Biochemist: How does this 78-residue minibinder sit on its target, an aryl-sulfate sulfotransferase from Alphaproteobacteria, or possibly one domain of it?

Target: MGAGHLIKRSVTLQGHRTSVSLEAEFWTLLDEEAARQSVPCSRLVAEIDRKRGSQPLASALRVAAISIARKPPPPVLPAG

Starting design: SAEEAAEAAAEAEELAAFVLLQGLRLYKRNGGNRAALDFTLEMLRSGEAVKVFEPGQYEENKRKIERMFREYVRRRAQ

Structural biologist: All the structures and binding effects here are computed, not measured. On binder helix 1, L20, L21 and L24 cover a largely hydrophobic target patch around F26, L29, V63 and I66. Binder E13 hydrogen-bonds to target S59, A17 rests against target R62, and R25 forms a salt bridge with target E25. On helix 2, R34, L37, D38 and L41 gather around target R70, with D38 pairing with its charge.

Biochemist: With that as the template, what is the expected outcome of A17M+R34V?

Structural biologist: Probably diminished binding, so the template stays. Binder A17 and R34 lie against target R62 and R70 respectively, but the variant cannot be placed reliably. Methionine may crowd its site, or valine may be too short.

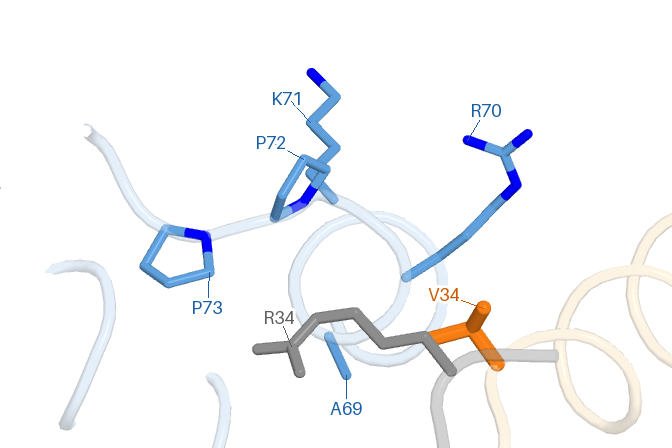
R34V near target A69, R70 and P72, with the old side chain gray, the new one orange and target residues blue. Here and below, any dashes link polar atoms that lie close in one sampled model; the text follows the consensus of the predictions, so the two can differ.

Biochemist: Explain what E13N+L37K does to binding.

Structural biologist: It impairs predicted binding. The edits alter the hydrogen-bond partner of target S59 and replace a leucine touching target I66, A69 and R70. The new arrangement is uncertain, though lysine beside R70 could bring repulsion.

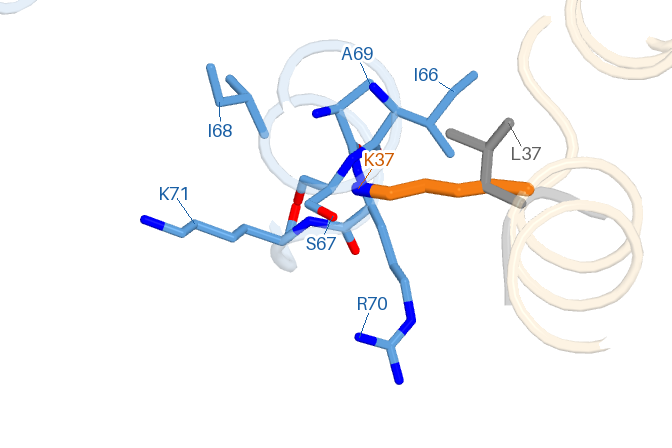
L37K overlaid on the template's pose, near target I66, A69 and R70.

Biochemist: Does L24F strengthen the hold on the target?

Structural biologist: Yes, modelled binding strengthens, and this becomes the template. Phenylalanine keeps leucine's contacts with target E25, L29 and I66 while giving up F26, and binder Y58 now meets target A3. A broad ring may cover this patch better.

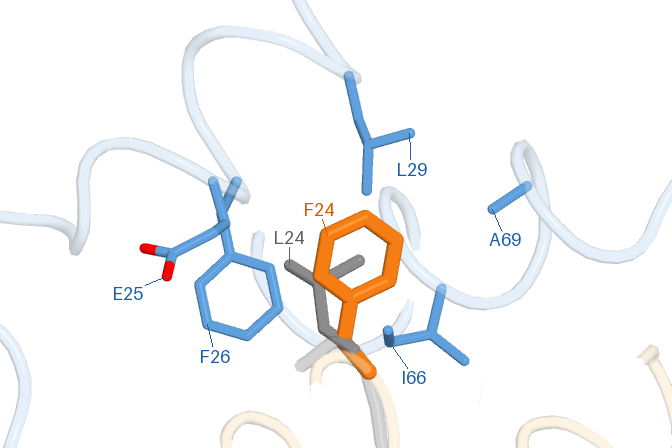
L24F among target E25, F26, L29, I66 and A69.

Biochemist: Is A2E+F24Y+Y27F likely to gain or lose affinity?

Structural biologist: Likely to gain, and all three edits enter the template. Y24 adds target A69 to the ring's contacts, though binder L20 loses target V63. Position 2 stays off the interface, and either ring at 27 only grazes A69. That suggests Y24 matters, without isolating it.

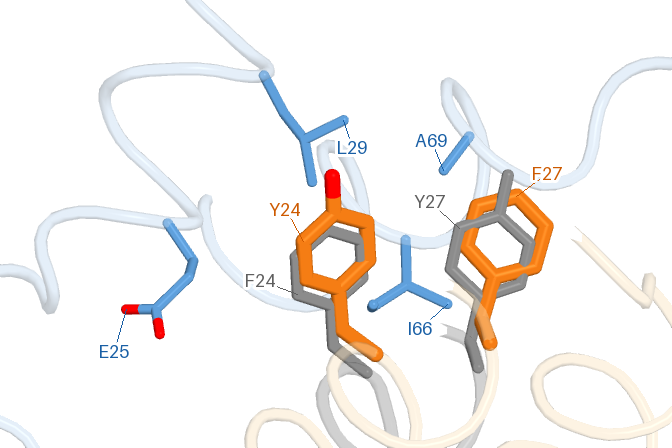
F24Y+Y27F beside target E25, L29, I66 and A69.

Biochemist: Suppose F27I goes in. What happens to binding?

Structural biologist: Predicted binding decreases sharply, leaving no dependable placement. Binder F27 only brushes target A69, so its contacts don't explain this. Perhaps isoleucine, branched close to the backbone, suits the binder's own helix or packing poorly.

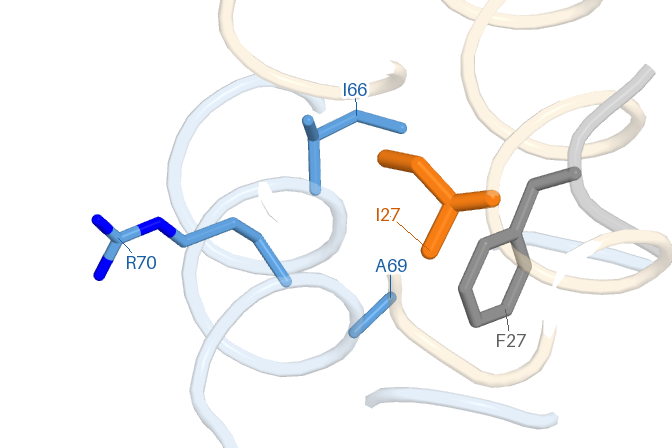
F27I near target I66, A69 and R70.

Biochemist: Does T40A+E71R favor binding or disfavor it?

Structural biologist: It favors binding in the prediction, and both edits join the template. Neither position touches the target consistently, before or after, though binder L20 regains target V63. The benefit may be indirect, perhaps through alanine's preference for helices.

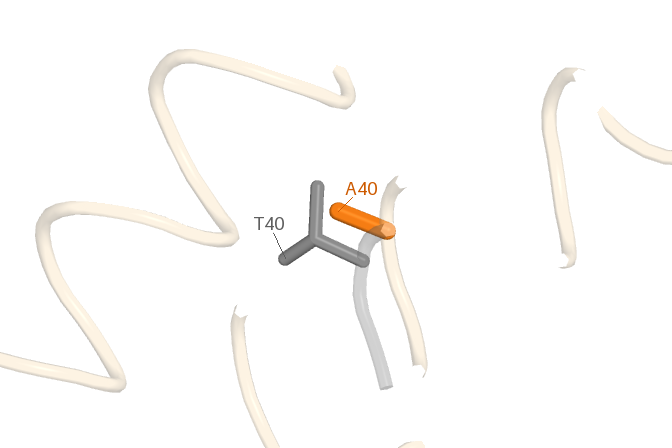
T40A, with no target residue close enough to be drawn.

Biochemist: What outcome is expected from Y24F?

Structural biologist: Probably diminished binding, so tyrosine stays. Phenylalanine still meets target E25, L29 and I66 but misses A69, and binder Y58 loses target A3. Only the hydroxyl differs, so its extra reach may help seat the ring.

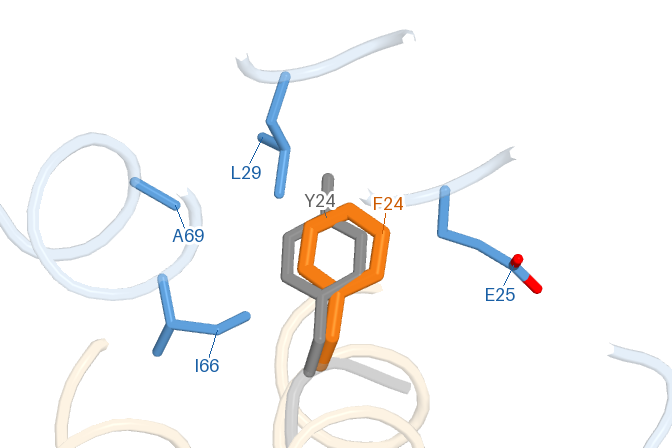
Y24F beside target E25, L29, I66 and A69.

Biochemist: What does E11L+Y24L do?

Structural biologist: It greatly impairs computed binding. L24 keeps target E25 and L29 but loses I66 and A69, while neither residue at binder position 11 has a lasting target contact. The missing ring seems the likelier cause, though the edits come together.

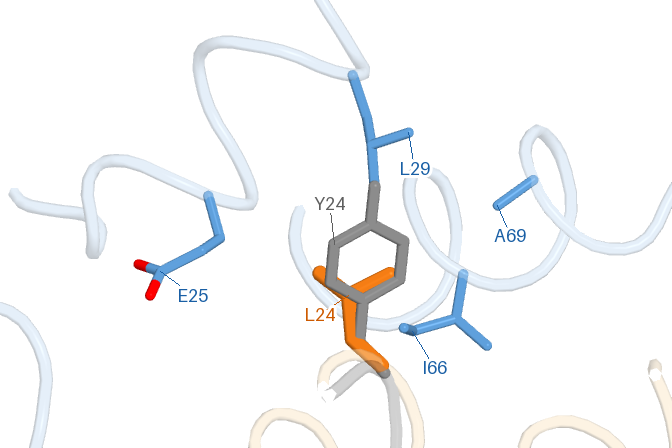
Y24L near target E25, L29, I66 and A69.

Biochemist: Does L20Y+R25P tighten the binder's grip?

Structural biologist: No, predicted binding gets much weaker, and the variant's position is unresolved. In the template, L20 nestles among target F26, R62, V63 and I66, and R25 pairs with target E25. Tyrosine may overfill that space, while proline removes the charge and tends to disrupt helices.

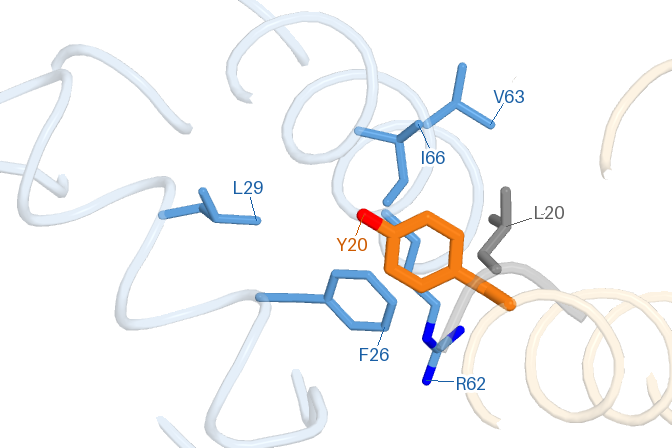
L20Y overlaid on the template's pose, among target F26, R62, V63 and I66.

Biochemist: Would L20W+D38E gain or lose affinity?

Structural biologist: It is likely to lose a great deal, and no trustworthy pose emerges. Tryptophan may be too bulky for leucine's place by target F26 and I66, and the longer glutamate could shift the salt bridge to target R70.

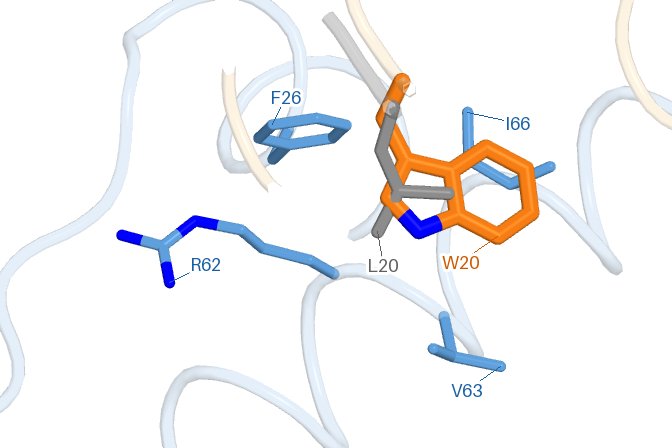
L20W overlaid on the template's pose, beside target F26, R62, V63 and I66.

Biochemist: What happens with Y24L alone?

Structural biologist: Modelled binding decreases steeply. Leucine touches target E25, L29 and I66 but not A69. Binder R25 also loses its salt bridge to target E25, and binder Y58 leaves target A3. Tyrosine may therefore help position other parts of the interface.

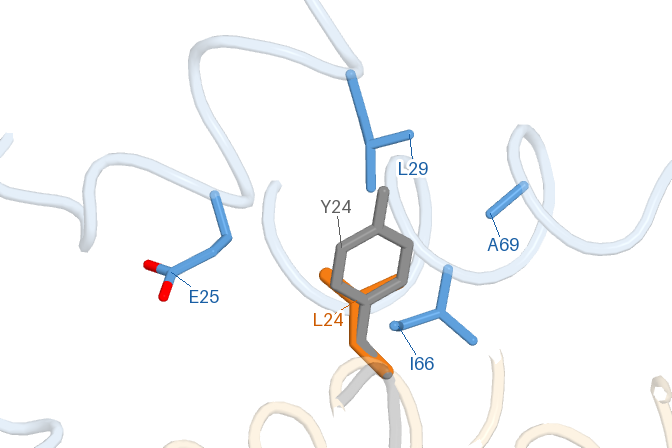
Y24L among target E25, L29, I66 and A69.

Biochemist: Does Y24L+R34D favor binding or disfavor it?

Structural biologist: It disfavors predicted binding. L24 trades target I66 and A69 for F26, binder L20 loses target V63, and D34 only skims target R70, where arginine packed. The setback is smaller than with Y24L alone, possibly because a negative charge suits the surroundings of R70.

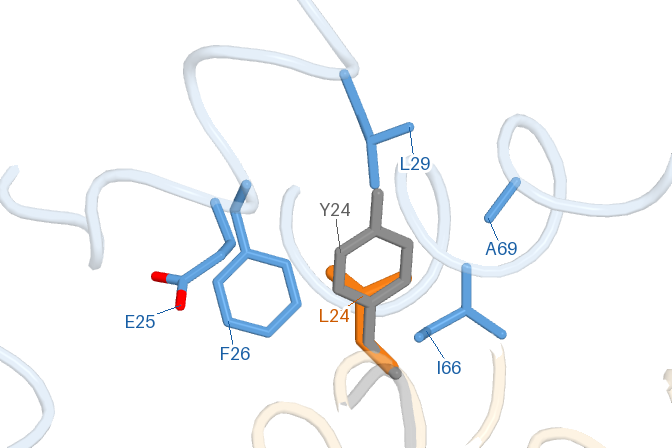
Y24L beside target E25, F26, L29, I66 and A69.

Biochemist: What should I expect from E13T+A17Q+Y24L?

Structural biologist: Probably much diminished binding. Binder E13 by now only grazes the target, and threonine keeps faint contact with target P56 and S59. Q17 rests on target R62 as alanine does, L24 swaps target A69 for F26, and binder L41 picks up target R70. Y24L alone is similarly costly, so the other edits are hard to judge.

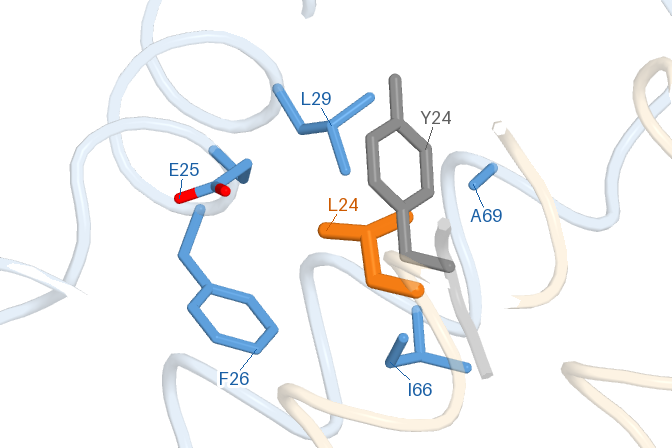
Y24L near target E25, F26, L29, I66 and A69.

Biochemist: Explain the effect of R34Y+D38E+Y58T.

Structural biologist: It severely impairs modelled binding. Target R70 stays well covered: Y34 lies against it, E38 keeps the salt bridge, and binder L41 joins them. But T58, on binder helix 4, loses tyrosine's contacts with target G2 and A3. Releasing that N-terminal loop may be the cost, though no variant tests it separately.

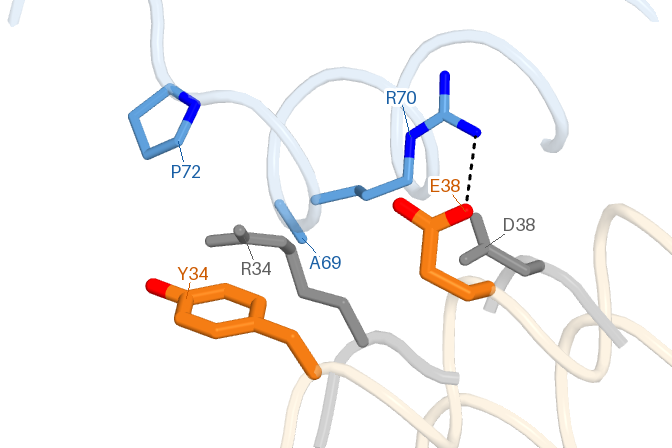
R34Y+D38E near target A69, R70 and P72.

Biochemist: Does L21V+Y24R+L41S strengthen the hold?

Structural biologist: No, computed binding gets far weaker, with no clear docking position. In the template, L21 touches target E23, E25 and F26, while Y24 and L41 both meet target I66. Shortening one, charging another and making the third small and polar plausibly strips away hydrophobic packing.

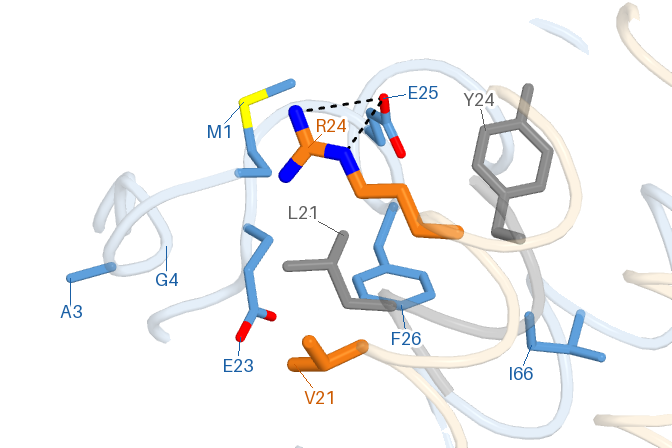
L21V+Y24R near target E23, E25, F26 and I66.

Biochemist: Is A17G likely to gain or lose affinity?

Structural biologist: Likely to lose. Alanine's methyl sits against target R62, whereas glycine only brushes E23, F26 and R62, and binder Y58 loses target A3. Both the missing methyl and a more flexible helix could contribute.

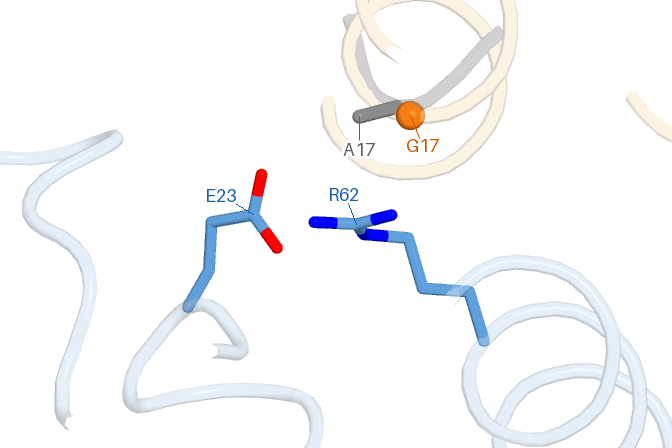
A17G beside target E23 and R62.

Biochemist: And if A17S+L21K+D38K goes in?

Structural biologist: Predicted binding falls sharply, and the new contacts can't be assigned. Serine adds polarity by target R62, K21 puts a charge where leucine covers target F26, and K38 replaces the partner of target R70 with a like charge. Any of these could hurt.

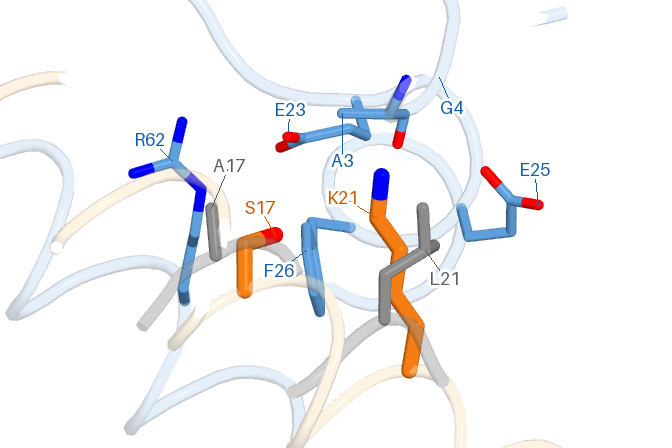
A17S+L21K overlaid on the template's pose, near target E23, E25, F26 and R62.

Biochemist: Which design comes out best overall?

Structural biologist: The template carrying A2E+L24Y+Y27F+T40A+E71R relative to the start. Its predicted binding is far better than the starting design's, and its interface is modelled with confidence.

Final design: SEEEAAEAAAEAEELAAFVLLQGYRLFKRNGGNRAALDFALEMLRSGEAVKVFEPGQYEENKRKIERMFRRYVRRRAQ

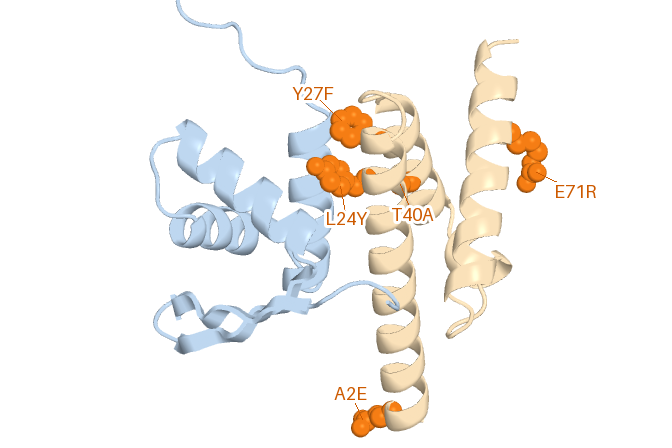
The final complex, with the target pale blue, the binder pale orange and side chains that differ from the start as orange spheres.

Biochemist: So what does this target want from a binder?

Structural biologist: The predictions favor an aromatic ring at binder position 24, spanning target E25, L29, I66 and A69, with tyrosine ahead of phenylalanine and leucine well behind. Single edits also favor alanine over glycine at 17, against target R62, and phenylalanine over isoleucine at 27, despite its faint contact.

The rest is less certain because it comes from combined edits. The favored design keeps leucines at 20, 21, 37 and 41 over the surface around target F26 and I66. It flanks them with salt bridges from binder R25 to target E25 and binder D38 to target R70, and lays binder Y58 against the target's N-terminal loop. Variants with bulky rings at 20, charged or polar replacements for those leucines, proline at 25, lysine at 38 or threonine at 58 all have weaker predicted binding, so those are the changes to avoid.